Side-chain swaps in a minibinder against a putative polyferredoxin

The binder covers a surface made largely of loops and stretches of strand on its target, a putative polyferredoxin from the TACK group. This surface combines leucine and proline side chains with a glutamate and accessible backbone groups.

Target sequence: MSDVEGTPGLESGVVTLAVLREAGRLPPPDVLEKAVALPIIDCLEDIPCTPCRDVCPTGAITMKTMINRPELNWDACTGCTLCAQACPGLAISLVNYNFGRKSLKRPGYEDYSLVMIPYELLPIPKKGDRVNVLDRAGKLLGEAEVFSVTRSAKFGTVLVNVLVPQSIAFEVKHVEVKAQ

Starting binder, 66 residues: QERYWRRFFRVRRRLRLVYRLGMPLEEFRRKFPDVEVEIRPDPDDPNVVRILVRFEGRSKELFIYR

The predicted pose of the binder on its target:
Amino acid sequence: MSDVEGTPGLESGVVTLAVLREAGRLPPPDVLEKAVALPIIDCLEDIPCTPCRDVCPTGAITMKTMINRPELNWDACTGCTLCAQACPGLAISLVNYNFGRKSLKRPGYEDYSLVMIPYELLPIPKKGDRVNVLDRAGKLLGEAEVFSVTRSAKFGTVLVNVLVPQSIAFEVKHVEVKAQ
Amino acid sequence: QERYWRRFFRVRRRLRLVYRLGMPLEEFRRKFPDVEVEIRPDPDDPNVVRILVRFEGRSKELFIYR
Repeated sequence: MSDVEGTPGLESGVVTLAVLREAGRLPPPDVLEKAVALPIIDCLEDIPCTPCRDVCPTGAITMKTMINRPELNWDACTGCTLCAQACPGLAISLVNYNFGRKSLKRPGYEDYSLVMIPYELLPIPKKGDRVNVLDRAGKLLGEAEVFSVTRSAKFGTVLVNVLVPQSIAFEVKHVEVKAQ
Repeated sequence: QERYWRRFFRVRRRLRLVYRLGMPLEEFRRKFPDVEVEIRPDPDDPNVVRILVRFEGRSKELFIYR
């Protein structure tokens, strides 16, 4: 029996974790021990677009050519979030995988991650709100607490930062504010 | 539900490329002829554009910092 390995991001317009992993866009396990948010760059299109490279203060994001194919040196990343702020397509979210264990210090949340998500809809949620979290296809993954909301002074980009179980940390891509 | 969000995310991405990278709005309109957009300056921030997006009987309001 042969399984047909799909590439859903190529045909359906939805980038999958399998595609991201093959493209080197997911942190390897040893990198997850860093106590910083790490960028997940969903952009796989070959267009002339460089803001994520240009803004990176350590040079962790590089491009071999003018074609949009960023490569990430995980060891050089500091978790500053500037790449997500600068991305014109909002293709970059960040995952602090071990946030619950290393930073949050809240009993019962040791296996939680912080996922930082660019957000541009009105209304903007607030710290403490419960929101829906969606995967890259728009499928509901569950509800999550908004840990913080930050706005870029330089780029105006809003990041909604949610606490989610580690098991879905890399699947979460969008926030939906719940209707009343 | 998932179908609406998939299309919405594609529409949003193209609109952001128009306003952040200067891609022609005409190309957006050709790509998405069924999507209505109403573009207004933000009342409080001249660097922000507000875009009311309508398709499939639903509306969402975006804000994009230029």

The binder's first helix runs from the target's Gly138 and Lys139, past Leu90 and Glu120, to Pro88. Its third strand forms backbone hydrogen bonds with the target's Glu120 and Leu122. Nothing here has been measured at the bench, and both the structures and the changes in binding are computed. Each variant is made from, and compared with, the best design so far, called the reference.

1. R12W is predicted to bind more tightly than the starting design and becomes the reference. In the binder's helix, Arg12 lies against the target's Leu90 and forms a salt bridge with Glu120. Tryptophan keeps both neighbours, exchanges the salt bridge for a hydrogen bond and also reaches the target's Leu121. Its broad ring probably suits a site where leucines flank a polar group.

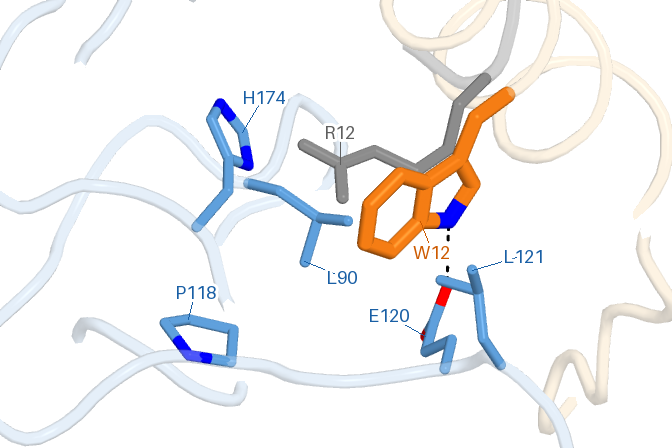
R12W, with the old side chain in gray, the new one in orange and target residues Leu90, Pro118, Glu120, Leu121 and His174 in blue. In every panel, a dashed line is a polar contact in that particular model; the discussion ignores those that don't recur across predictions.

2. E2M leaves predicted binding about the same, so the reference stands. Glu2, at the start of the binder's helix, touches the target's Ala137, Gly138 and Lys139, whereas methionine retains only Lys139. Gains elsewhere, including hydrogen bonds from binder Arg16 to target Gln85 and Thr157, may offset the loss.

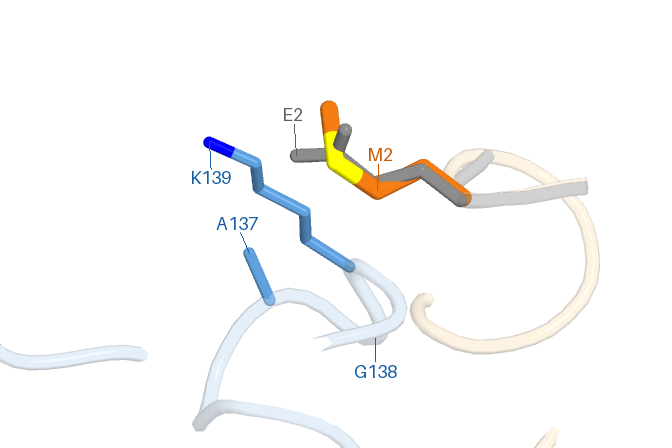
E2M beside the target's Ala137, Gly138 and Lys139.

3. With F8Y, the design is predicted to bind much more weakly, and the swap is dropped. The binder's Phe8 rests against the target's Leu121. An added hydroxyl could be costly in nonpolar surroundings, but the variant cannot be placed reliably on the target, so the cause remains uncertain.

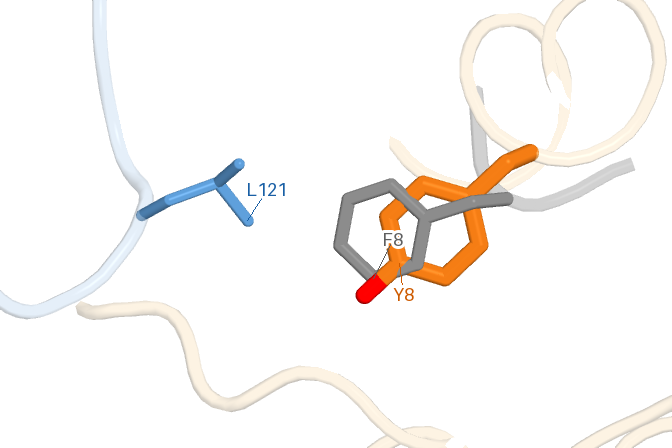
F8Y and the target's Leu121.

4. R13Q makes little difference to predicted binding and is not kept. In the reference, the binder's Arg13 only grazes the target's Thr7, Pro8 and Gly89. Glutamine settles against Gly89 and hydrogen-bonds to its backbone, a bond that may do little more than replace one with water.

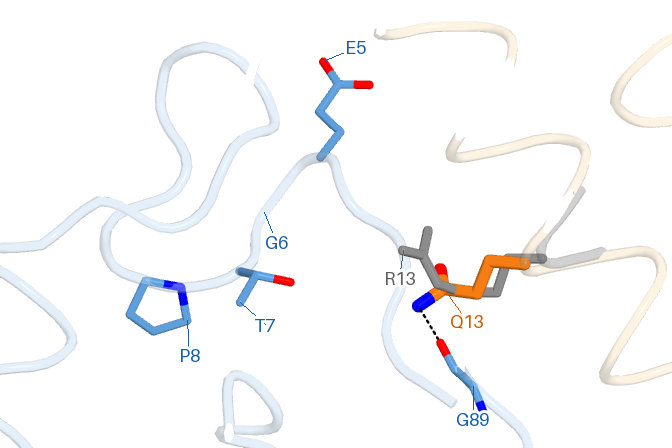
R13Q near the target's Glu5, Gly6, Thr7, Pro8 and Gly89.

5. The variant E2N+L62V is predicted to bind far more weakly and is set aside. Binder Asn2 keeps the target's Gly138 but gives up Ala137 and Lys139. On the binder's third strand, Leu62 contacts the target's Leu121, which valine scarcely reaches. Both swaps shorten a side chain and may loosen the fit, although their effects cannot be separated.

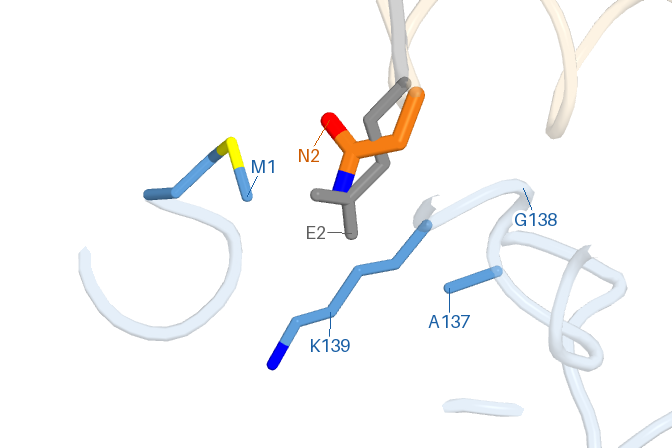
E2N with the target's Met1, Ala137, Gly138 and Lys139.

6. Much weaker binding is predicted for F9L+L62Y, and the reference is unchanged. The binder's Phe9 sits against target Gly138 and His174, and its Leu62 against target Leu121. The swaps remove a ring from the helix and add one to the strand. Either could disturb packing, but no dependable model of the complex is available to show how.

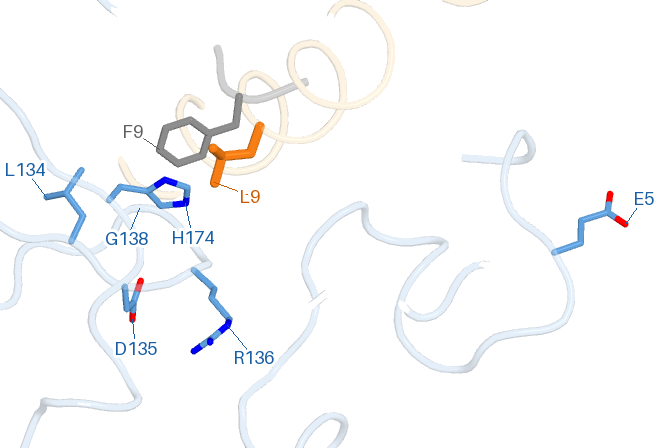
F9L among the target's Leu134, Asp135, Arg136, Gly138 and His174.

7. L21Y+K60Q is predicted to bind more tightly, and both swaps are carried forward. Late in the binder's helix, Tyr21 covers the target's Pro88 as leucine did. On the third strand, Gln60 only brushes the target's Leu121, which lysine lay against. A salt bridge also appears between binder Lys31 and target Asp3. Aromatic rings often stack well on proline, a plausible explanation, but neither swap is tested alone.

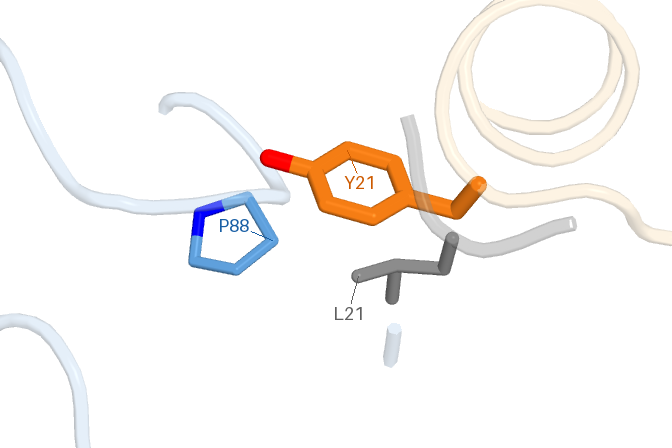
L21Y next to the target's Pro88.

8. With F8L+Y65H, the design is predicted to bind more tightly and becomes the new reference. Binder Leu8 gives up phenylalanine's contact with target Leu121 and finds no lasting replacement. His65, on the binder's third strand, meets the target's Phe155 and Gly156 just as tyrosine did. These local contacts do not explain the gain. The helix may instead sit better, since binder Trp5 now reaches target His174, binder Phe9 reaches target Leu90, and binder Arg6 hydrogen-bonds to the backbone of target Ala137.

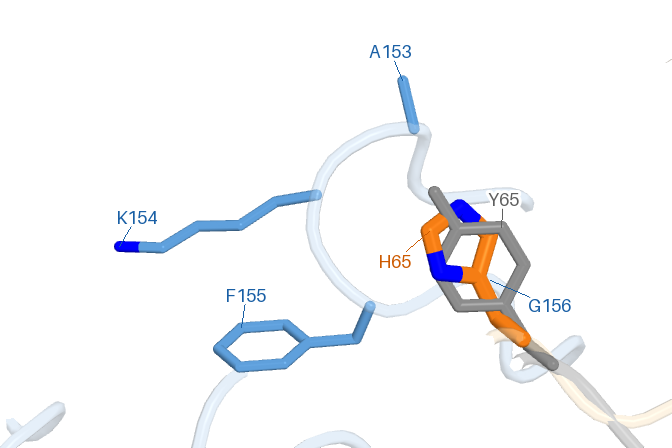
Y65H beside the target's Ala153, Lys154, Phe155 and Gly156.

9. R6I is predicted to bind about as tightly as the reference and is not adopted. The binder's Arg6 touches the target's Val14 and Ala137 and bonds to the latter's backbone. Isoleucine cannot make that bond but lies against target Ala137 and Gly138, while binder Arg10 gains a hydrogen bond to the backbone of target Glu11. The exchanges appear to balance.

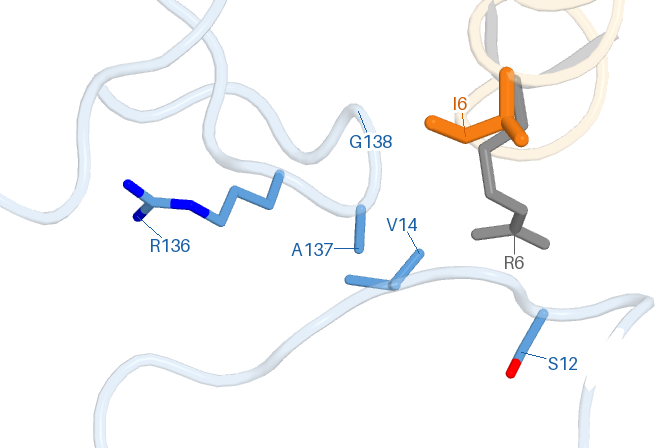
R6I with the target's Ser12, Val14, Arg136, Ala137 and Gly138.

10. F9I+R20W is predicted to bind much more weakly and is discarded. Binder Ile9 keeps the target's His174 but loses Leu90. In the reference, binder Arg20 lies against target Phe155 and hydrogen-bonds to its backbone and to Thr157, whereas tryptophan rests on target Pro88. The binder's Arg16 and Tyr21 also lose their bonds to the target backbone at Gln85 and Ala86, respectively. Reduced packing and a disrupted polar network could both contribute.

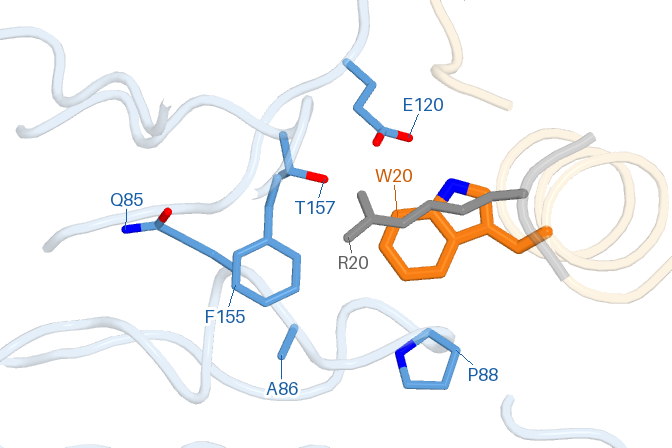
R20W among the target's Gln85, Ala86, Pro88, Glu120, Phe155 and Thr157.

11. For R6K+R20Q, the prediction is weaker binding, so the reference stays. Binder Lys6 still touches the target's Ala137 but lacks the backbone bond and the Val14 contact. Binder Gln20 loses target Phe155 and Thr157 and only skims Glu120. Since position 6 tolerates isoleucine, suspicion falls on the shorter, uncharged side chain at position 20, though lysine may carry its own cost.

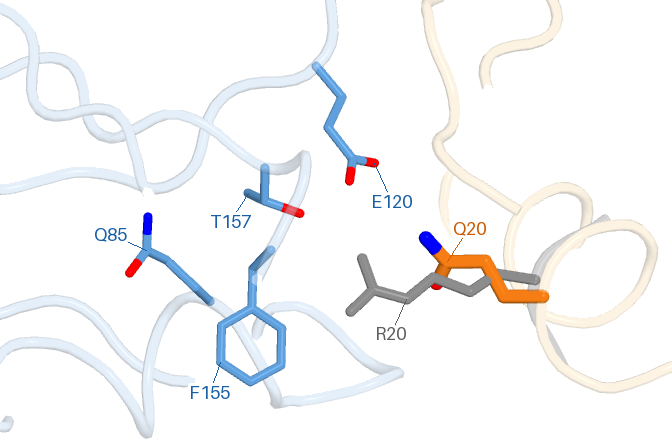
R20Q near the target's Gln85, Glu120, Phe155 and Thr157.

12. The single swap W12Y is predicted to bind far more weakly, and tryptophan is retained. Tyrosine still contacts the target's Leu90 and Glu120, but loses Tyr119, Leu121 and the hydrogen bond to Glu120. The binder's Trp5, Arg6 and Phe9 lose contacts too. An aromatic ring alone seems insufficient here, and the size of the indole and the position of its NH probably matter.

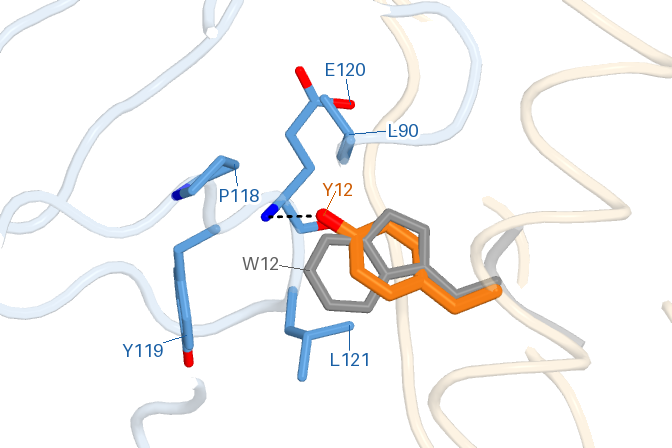
W12Y with the target's Leu90, Pro118, Tyr119, Glu120 and Leu121.

13. E2H+Q60K is predicted to bind more weakly and is not carried forward. Binder His2 keeps the target's Gly138 but loses Lys139, whose charge complements glutamate. In the current reference, binder Gln60 lies against target Leu121 and hydrogen-bonds to the backbone of Leu122, while the restored lysine makes no persistent contact. Either loss could account for the result.

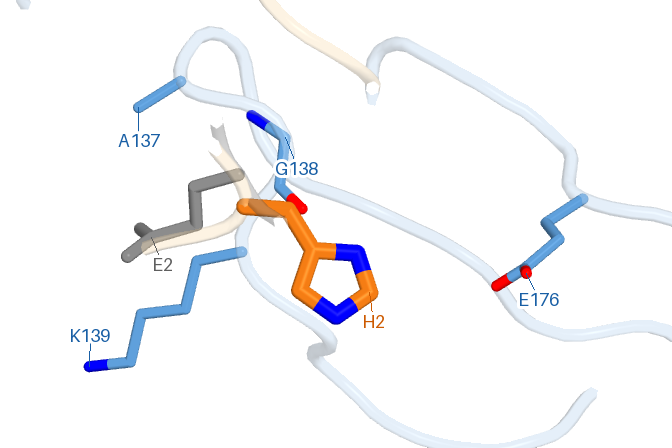
E2H beside the target's Ala137, Gly138, Lys139 and Glu176.

14. R20I+Q60R gives a large drop in predicted binding and is set aside. Binder Ile20 cannot reproduce arginine's hydrogen bonds to target Phe155 and Thr157, and hardly meets Pro88. Binder Arg60 loses the bond to target Leu122 and only grazes Leu121 and Glu176. The whole binder shifts, and its Phe9 and Trp12 part from the target's Leu90 and Leu121, respectively. The lost polar contacts may therefore help hold the nonpolar ones in register.

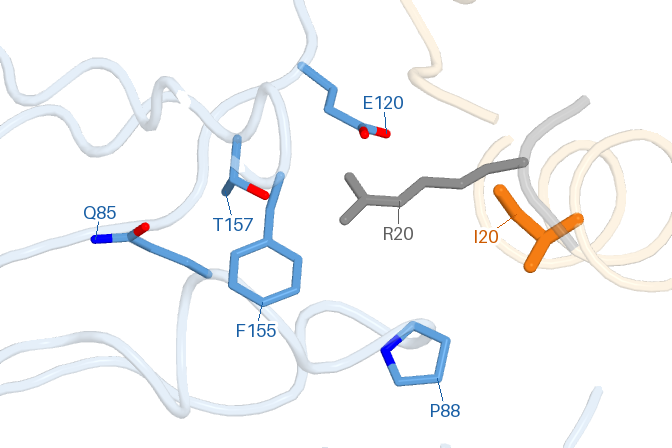
R20I among the target's Gln85, Pro88, Glu120, Phe155 and Thr157.

15. The variant R6E+E61D is predicted to bind much more weakly, leaving the reference in place. Binder Glu6 retains the target's Val14 but loses Ala137, and the binder's nearby Trp5 and Phe9 lose some packing. On the third strand, Asp61 preserves glutamate's contact and backbone hydrogen bond with target Leu122. This pattern points toward the charge reversal at position 6, although the shorter side chain at 61 cannot be excluded.

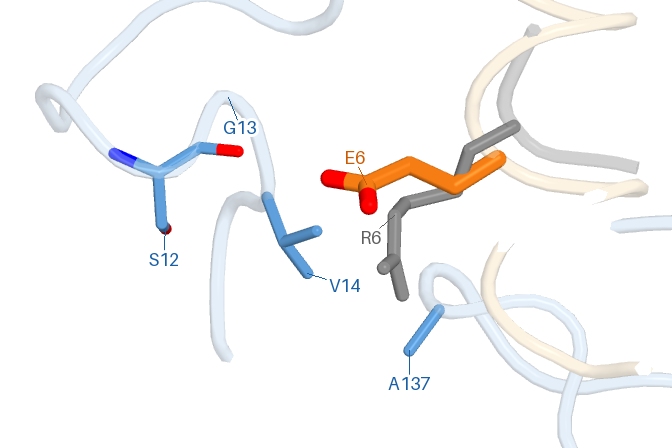
R6E near the target's Ser12, Gly13, Val14 and Ala137.

The best design overall is variant 8, which carries F8L+R12W+L21Y+K60Q+Y65H. It is predicted to bind far more tightly than the starting design, and its interface is modelled with confidence.

Final binder sequence: QERYWRRLFRVWRRLRLVYRYGMPLEEFRRKFPDVEVEIRPDPDDPNVVRILVRFEGRSQELFIHR

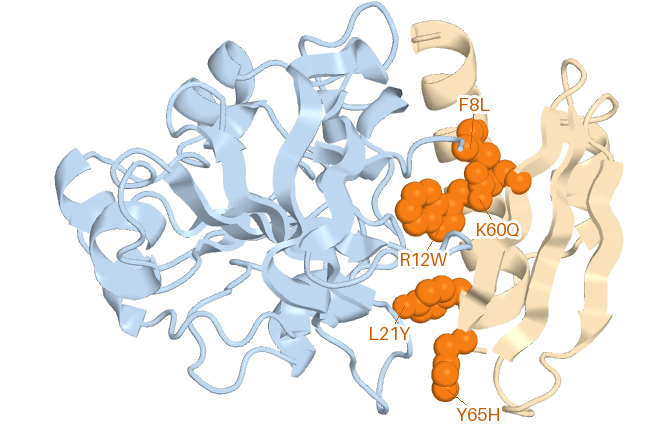
The final complex, with the target in pale blue, the binder in pale orange and side chains that differ from the start as orange spheres.

Against this target, the predictions favor a helix that lays large aromatic side chains across the target's Leu90, Leu121 and His174. The clearest preference is tryptophan at binder position 12, which combines broad packing with a hydrogen bond to target Glu120. The binder's Trp5 and Phe9 extend that face. Farther along, its Arg16 and Arg20 supply long hydrogen-bond donors to the target's backbone and Thr157, and its Tyr21 covers target Pro88.

On the binder's third strand, Glu61 and Phe63 pair with the target backbone, Gln60 adds a hydrogen bond, and His65 meets target Phe155. The evidence here is less direct, since positions 60, 61 and 65, like 9, 20 and 21, change only in paired swaps, and the roles of the binder's Trp5, Arg16 and Phe63 rest on modelled contacts alone.

Binder positions 2, 6 and 13 accept methionine, isoleucine and glutamine, respectively, without predicted benefit. The predictions disfavor tyrosine at positions 8 and 12 and, with the uncertainty of paired swaps, argue against replacing Arg20, shrinking Phe9, changing Leu62 or placing a negative charge at position 6.